Antibody Fv variants against a bacterial HEPN domain-containing protein

The target was a bacterial HEPN domain-containing protein: MSEELEIAKLWFQKAKNDLLNADNNLNAEKVPYDTVCFHCQQAAEKLLKAYLVGNKKPYPISHDLFLILEKILSLNNTAEKLRDALAILMPYAVEIRYPDDFFTPTEQDAKEARKAVNEILKWLENSMPEIFRAL

The starting Fv had a heavy chain (HC) and a light chain (LC), each numbered sequentially: VH: QVQLQESGPGLVKPSQTLSLTCSFSGFSASDIFFGVGWIRQPSGKGLEWLAHIDAGNIEDYNPSLKSRLTISKDTSKNQVSLKITSVTAADTAVYFCAHEDVTFSAFDYWGQGTLVTVSS VL: DIQMTQSTSSLSASVGDRVTITCRASQSISNYLNWYQQKPGKAVKLLIYYASKLESGVPSRFSGSGSGTDYTLTISSLQQEDFATYFCQQYYNNPLTFGQGTKLEIK

Predicted structure:
Amino acid sequence: MSEELEIAKLWFQKAKNDLLNADNNLNAEKVPYDTVCFHCQQAAEKLLKAYLVGNKKPYPISHDLFLILEKILSLNNTAEKLRDALAILMPYAVEIRYPDDFFTPTEQDAKEARKAVNEILKWLENSMPEIFRAL
Amino acid sequence: QVQLQESGPGLVKPSQTLSLTCSFSGFSASDIFFGVGWIRQPSGKGLEWLAHIDAGNIEDYNPSLKSRLTISKDTSKNQVSLKITSVTAADTAVYFCAHEDVTFSAFDYWGQGTLVTVSS
Amino acid sequence: DIQMTQSTSSLSASVGDRVTITCRASQSISNYLNWYQQKPGKAVKLLIYYASKLESGVPSRFSGSGSGTDYTLTISSLQQEDFATYFCQQYYNNPLTFGQGTKLEIK
């Protein structure tokens, strides 16, 4: 296993931890939907970075999912399918989670965010299946 | 070993609510790739996807039936339930539950199915 | 919704024959396609996922191919146990949709 694939799998494991946090919160008696959406965005960011690392490409130091997507598109144009899913997640980047932000996510927003991550997972499994194997 | 088994009422009268339960073993409802779907097959006809539910309790429904369907999960019992309201003869079918790995959207393990007849 | 069409509802074949079953999507589905086998009294069995990947435990005489809108399932040398109904299913978009099925019968 290449060094890049090892590092990519570490990013993937961190993304899985974000999804575990999101899913645990979604199963709670009182659900903090903003926190769910945050972890969904974080998971997506890490999944896309894992793809770039696994393909021996640098990733931007950014929470801008579209910037990361543009890097991926130069390698694999099937990632264009992800644009709508990433648009759903964009509002939940770090810089918009402070109290002066303009909206509070609803249950529907959190469900859509979680579904958007599943679209990224589906694409990643088809495009880089080796990352799903354990270290 | 993965196993799923459907249970249901067998016979339901028109306008009533059909309740189905899928009991499963050999996989965890807390796996982030967890999914269970419901699929039905009217006699001599093809397969129709009804709904699924994943580890985060995210539900998705066939839009043609969405107003009548409710899916839910009980992780502690390893069960997934489906309710269909206001049934008619068109709801007569064999009902399957199936494990879905959400990364493939493939139903890799199926129950044997339970026949539900809607009869007046 | 994406419609999946299996234009042939029934095929007759003999043991040893090469059989091809086709499936057409109403739009491009980028190989997001699965194949299933159904026999009376038995659980439905996944054969092929992602258009061409063989599920664990499925005999190598089964193969899948195709792209875009047109997909095929091939059985290279038909066996007695292969007489069944075969369904394709797309997972490009929800709702997940199945083809109508192709019944493979003994000649």

All structures and binding outcomes here were computed, and none was measured.

The first variant carried HC D54Y. The starting design had no reliable placement on the target, so HC Asp54 had no assignable contacts. The variant performed better in the prediction and became the parent sequence. HC Tyr54 only grazed target Asn118 and Lys122, which hardly explained the gain.

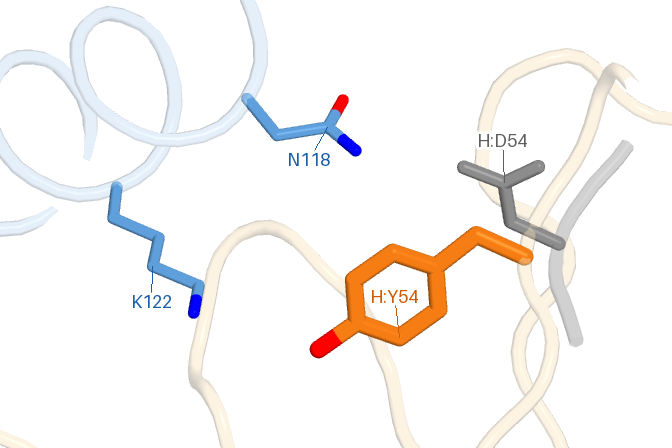
HC D54Y near target Asn118 and Lys122, with the old side chain gray, the new one orange and target residues blue. The close-ups each come from a single predicted structure, whose polar contacts are dashed; the description keeps to bonds found in a majority of the models.

HC D60Y replaced an aspartate that formed a salt bridge with target Lys115. Predicted binding came out far weaker than for the parent sequence. The complex was no longer well defined, probably because a bulky, neutral tyrosine could not preserve the charge pair.

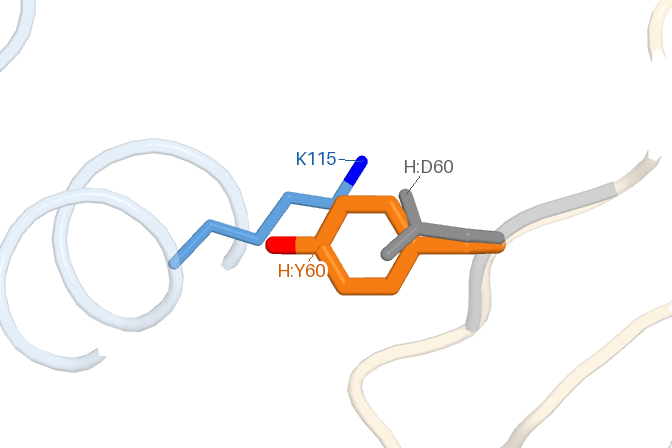
HC D60Y, laid onto the parent's pose, beside target Lys115.

Next came HC F33L + HC D60T + LC Y32K. HC Phe33 had rested against target Lys16, Leu121 and Phe132, HC Asp60 had paired with target Lys115, and LC Tyr32 had lain against target Lys81. Given these replacements, the binder was expected to bind far worse. No dependable binding mode emerged. Two aromatic rings and a salt bridge went together, so no single replacement could be blamed.

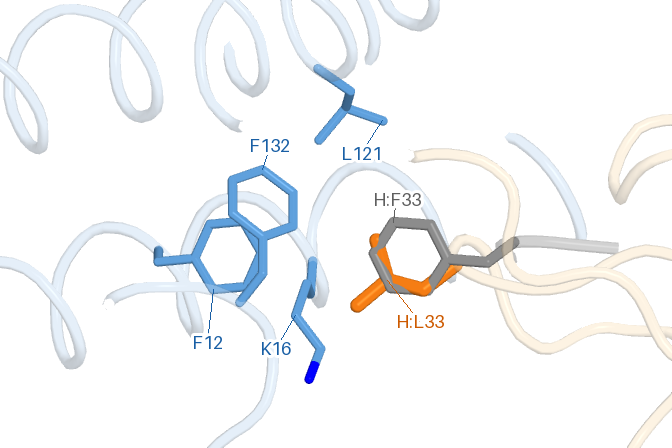
HC F33L with target Phe12, Lys16, Leu121 and Phe132.

HC I58E changed an isoleucine nestled against target Lys111, Arg114 and Lys115. The prediction was a large setback, leaving the binder's position uncertain. An acid might seem suited to those basic neighbors, but lysine and arginine also have long hydrocarbon stems, which likely favored a nonpolar partner.

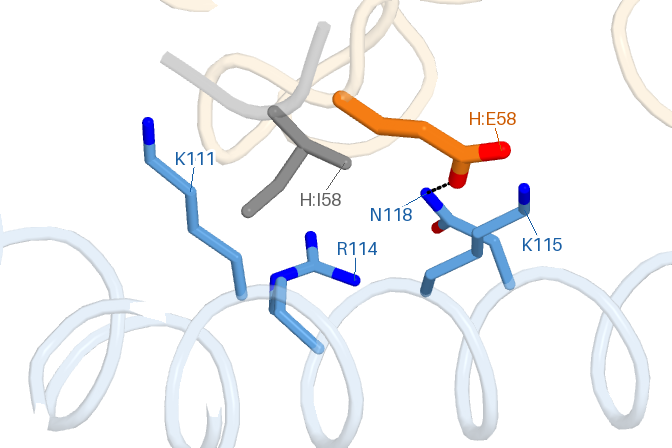
HC I58E with target Lys111, Arg114, Lys115 and Asn118.

LC Y32T exchanged the tyrosine lying on target Lys81 for threonine. Versus the parent sequence, modelled binding was far weaker, with no trustworthy pose. Threonine was probably too short to cover the lysine as a ring could.

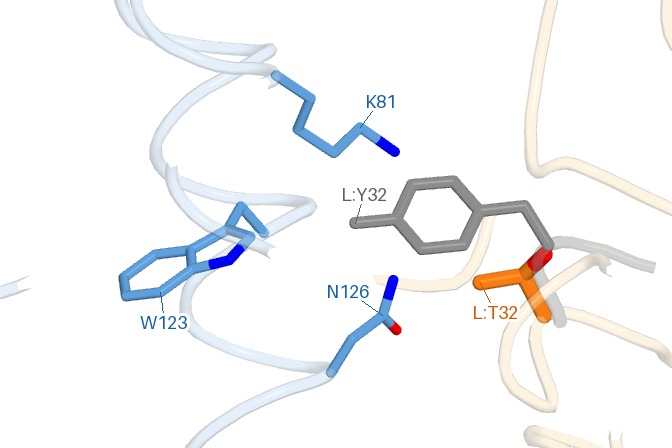
LC Y32T with target Lys81, Trp123 and Asn126.

Another variant combined HC I32W + HC Y54D + HC E59Q. HC Ile32 had packed against target Lys16, Leu19 and Leu20, with a backbone hydrogen bond to target Arg114. HC Tyr54 had brushed target Asn118 and Lys122, and HC Glu59 had brushed target Lys111 and Lys115. This binder was predicted to attach far less firmly and could not be placed reliably. Tryptophan may have crowded the site, though restoring the less favorable HC Asp54 could also have contributed.

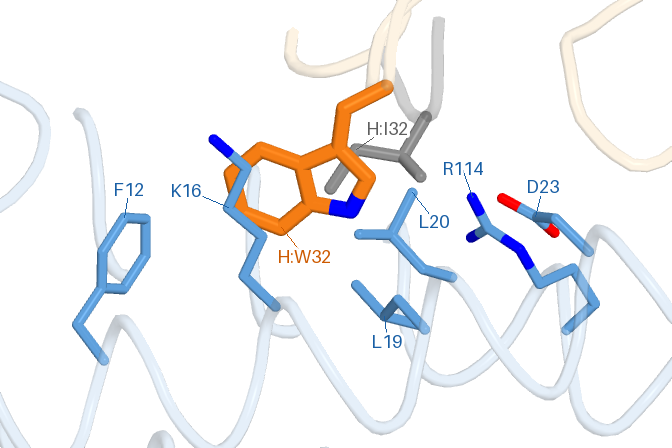
HC I32W with target Lys16, Leu19, Leu20 and Arg114.

In HC V102L + HC F104T + LC K53R, the outgoing valine had leaned on target Asn118 and the phenylalanine on target Glu125, while the lysine had scarcely reached target Asn126 and Pro129. In the prediction, this variant performed far better, and it became the parent sequence. HC Leu102 and HC Thr104 kept the same partners. LC Arg53 settled against target Asn126 and Pro129 and hydrogen-bonded to the backbone of target Glu125 and Asn126. Arginine's broad guanidinium group can reach neighboring carbonyls, a plausible source of the gain, although its effect was not isolated.

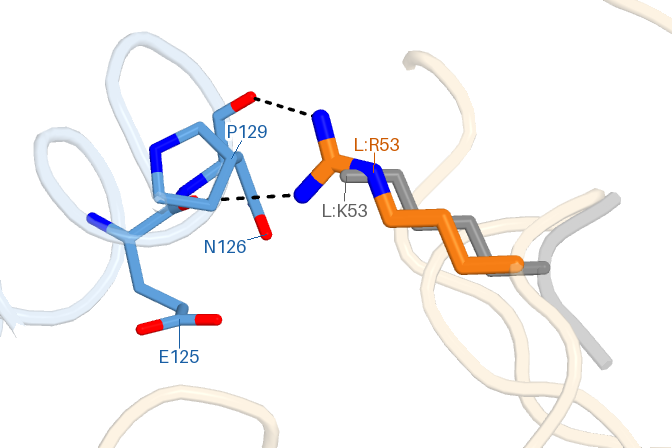
LC K53R with target Glu125, Asn126 and Pro129.

HC I32D + HC D60E + LC Y50Q altered the isoleucine on target Lys16, Leu19 and Leu20, the aspartate paired with target Lys115, and a tyrosine against target Asn126. Computed binding came out far weaker than for the parent sequence, without a clear docking arrangement. Putting charge beside two leucines was plausibly costly, but the longer acid and the lost ring may also have mattered.

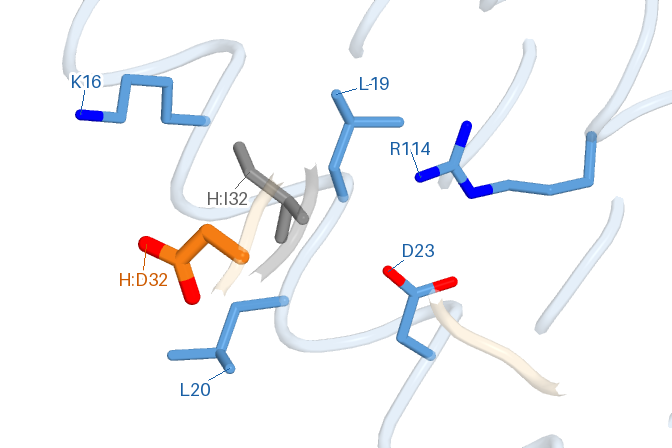
HC I32D with target Lys16, Leu19, Leu20 and Asp23.

Then came HC I58L + HC T103I + LC E55A. HC Ile58 had contacted target Lys111, Arg114 and Lys115, HC Thr103 had contacted target Glu125 and Phe132, and LC Glu55 had no consistent target partner. With these changes, the binder was expected to bind far worse. HC Leu58 kept the same neighbors, HC Ile103 added target Leu121, and LC Ala55 still had no regular contact. The contacts did not explain the loss.

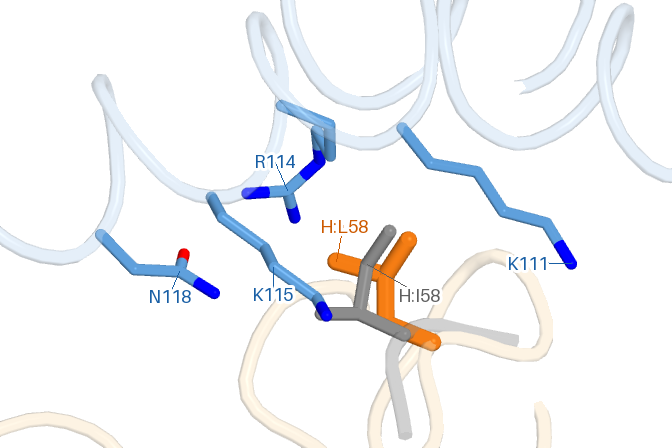
HC I58L with target Lys111, Arg114 and Lys115.

HC T103L replaced only the threonine against target Glu125 and Phe132. The predicted change was roughly neutral, and the parent sequence was kept. Leucine retained both contacts and reached target Leu121, suggesting room for a somewhat larger side chain but little reward for it.

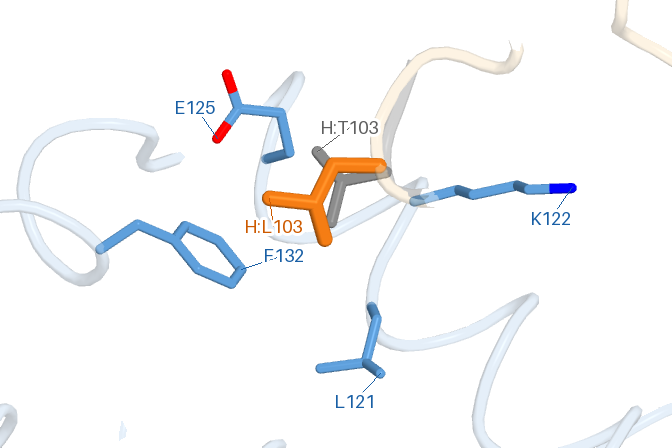
HC T103L with target Leu121, Glu125 and Phe132.

LC Y32D put an acid in place of the tyrosine on target Lys81. Compared with the parent sequence, modelled binding was far weaker. The aspartate only skimmed target Lys81 and Asn126. Elsewhere, HC Phe33 lost contact with target Phe132, LC Tyr91 lost its hydrogen bond to target Asn126, and LC Tyr92 lost its backbone hydrogen bond to target Lys81. As with threonine, a short side chain seemed unable to stand in for the ring, even with a complementary charge.

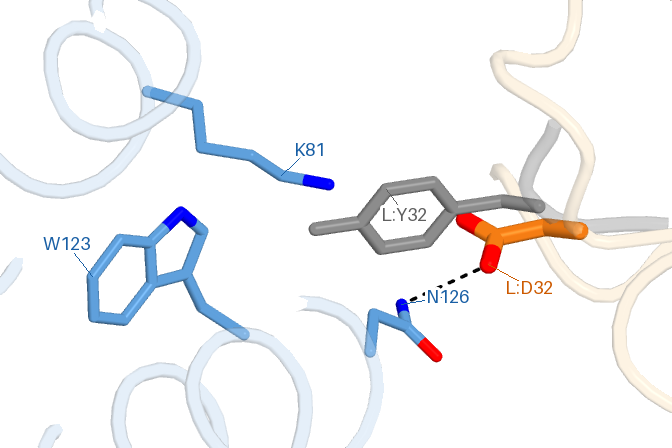
LC Y32D with target Lys81, Trp123 and Asn126.

HC G56V added a side chain where glycine had lightly touched target Asp23, Leu26 and Lys111. Carrying it, the binder was predicted to attach less firmly. Valine pressed against target Asp23 and Leu26, but HC Asn57 lost its hydrogen bond to target Asn27, perhaps because the loop shifted to fit the added bulk.

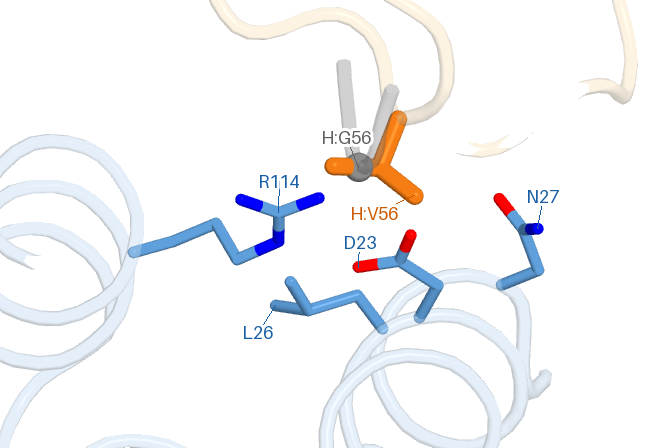
HC G56V with target Asp23, Leu26 and Asn27.

HC F33E + HC Y54L + LC Y50N replaced the phenylalanine on target Lys16, Leu121 and Phe132, the tyrosine near target Asn118 and Lys122, and the tyrosine on target Asn126. This variant performed far worse than the parent sequence in the prediction, and its pose was unresolved. Glutamate probably suited the largely hydrophobic site poorly, though its share of the loss was unknown.

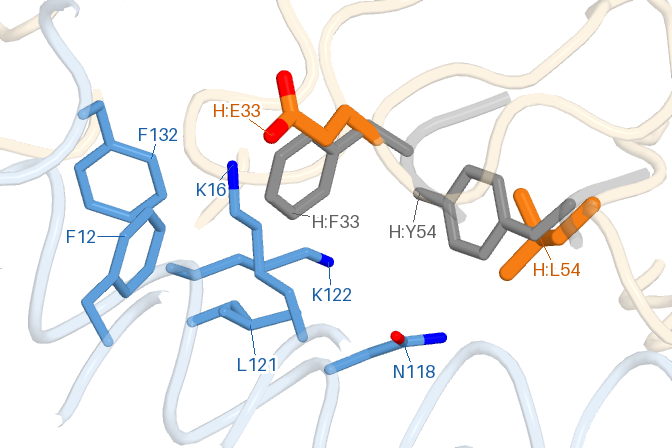
HC F33E + HC Y54L, laid onto the parent's pose, with target Lys16, Asn118, Leu121, Lys122 and Phe132.

HC L102F changed the leucine resting on target Asn118. Predicted binding came out far weaker than for the parent sequence. Phenylalanine kept that contact and added target Leu121, so lost contacts were not the explanation. The rigid ring may have been too large for the space.

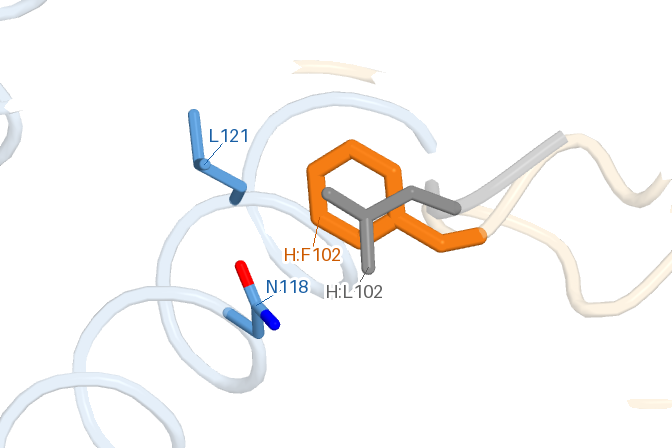
HC L102F with target Asn118 and Leu121.

HC Y54R + LC Y32F + LC Y50A exchanged three tyrosines, the first near target Asn118 and Lys122, the second on target Lys81 and the third on target Asn126. Given this set, the binder was expected to bind worse. HC Arg54 just reached target Asn118, LC Phe32 lay against target Lys81 and Asn126, and LC Ala50 hardly met target Asn126. LC Tyr91 traded its hydrogen bond to target Asn126 for packing and a backbone hydrogen bond with target Lys122. Disturbed contacts around target Asn126 were one possible cause.

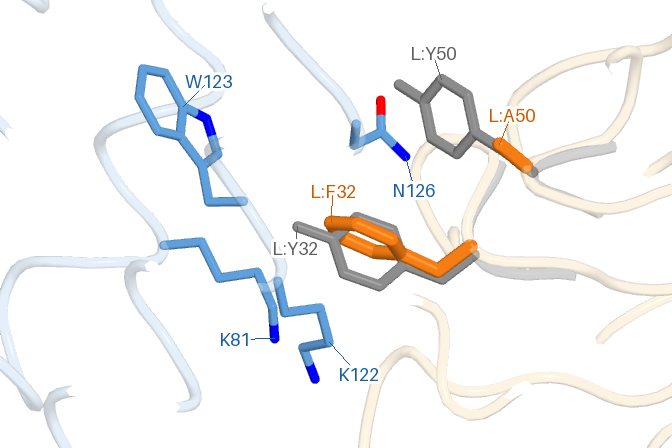
LC Y32F + LC Y50A with target Lys81, Lys122, Trp123 and Asn126.

HC I58L was also tried alone, at the isoleucine against target Lys111, Arg114 and Lys115. The prediction amounted to a neutral change, and the parent sequence stayed. Leucine held the same partners, consistent with a need for nonpolar packing. The earlier loss with this replacement therefore probably arose from HC T103I, LC E55A or the combination.

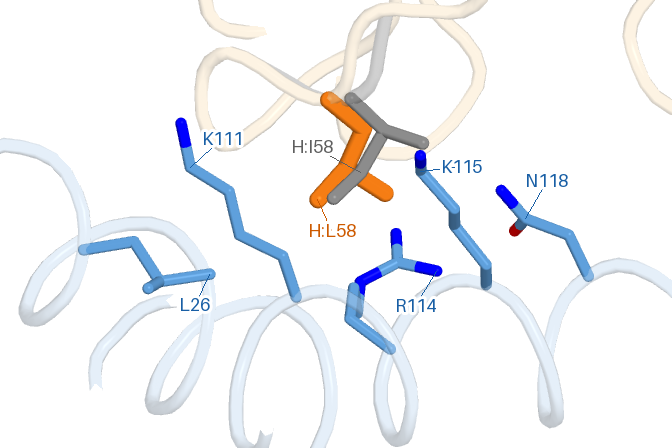
HC I58L with target Leu26, Lys111, Arg114 and Lys115.

HC T103Y placed tyrosine where threonine had met target Glu125 and Phe132. Relative to the parent sequence, computed binding was far weaker. Tyrosine kept those contacts and added target Leu121, as leucine had, but HC Phe33 lost its contact with target Phe132. The larger ring may have displaced that neighboring interaction.

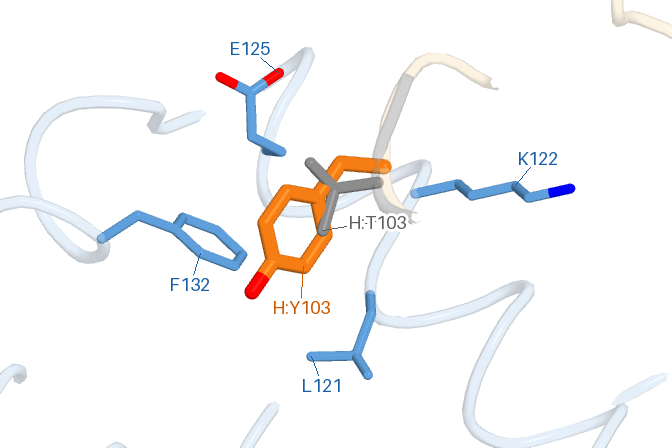
HC T103Y with target Leu121, Glu125 and Phe132.

The best design overall carried HC D54Y + HC V102L + HC F104T + LC K53R. It was predicted to bind far better than the start, with moderate confidence in the modelled interface.

Its sequence was: VH: QVQLQESGPGLVKPSQTLSLTCSFSGFSASDIFFGVGWIRQPSGKGLEWLAHIYAGNIEDYNPSLKSRLTISKDTSKNQVSLKITSVTAADTAVYFCAHEDLTTSAFDYWGQGTLVTVSS VL: DIQMTQSTSSLSASVGDRVTITCRASQSISNYLNWYQQKPGKAVKLLIYYASRLESGVPSRFSGSGSGTDYTLTISSLQQEDFATYFCQQYYNNPLTFGQGTKLEIK

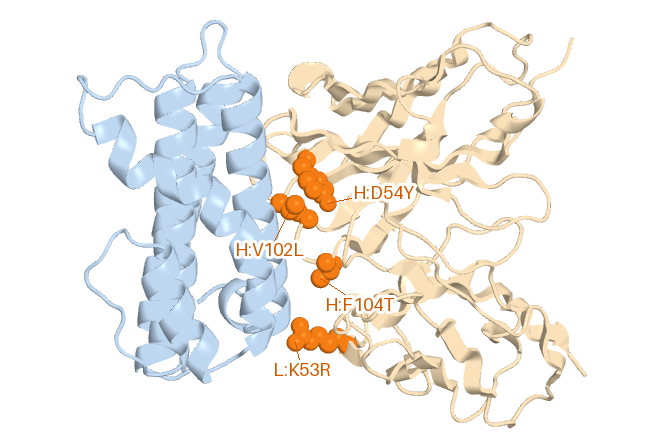
The final complex, with the target pale blue, the binder pale orange and side chains that differ from the start as orange spheres.

Against this helical surface, the predictions favored nonpolar packing from HC Ile32 on target Lys16, Leu19 and Leu20, from HC Phe33 on target Leu121 and Phe132, and from isoleucine or leucine at HC 58 along the target's basic side chains. They favored HC Asp60 opposite target Lys115, tyrosine over aspartate at HC 54, and glycine at HC 56 beside the hydrogen-bonding HC Asn57. Modest side chains suited HC 102 to 104, with HC Ser105 hydrogen-bonding to target Lys122.

On the light chain, the favored design set LC Tyr32 and LC Tyr92 on target Lys81, and LC Tyr50, LC Tyr91 and LC Arg53 around target Asn126, with the arginine reaching the backbone. The preferences at HC 32, 33 and 104 and at LC 50 and 53 rested on combined replacements only. The predictions argued against giving up the salt bridge, putting aromatic rings at HC 102 or 103, and swapping a packing residue for an acid merely because a target lysine lay nearby.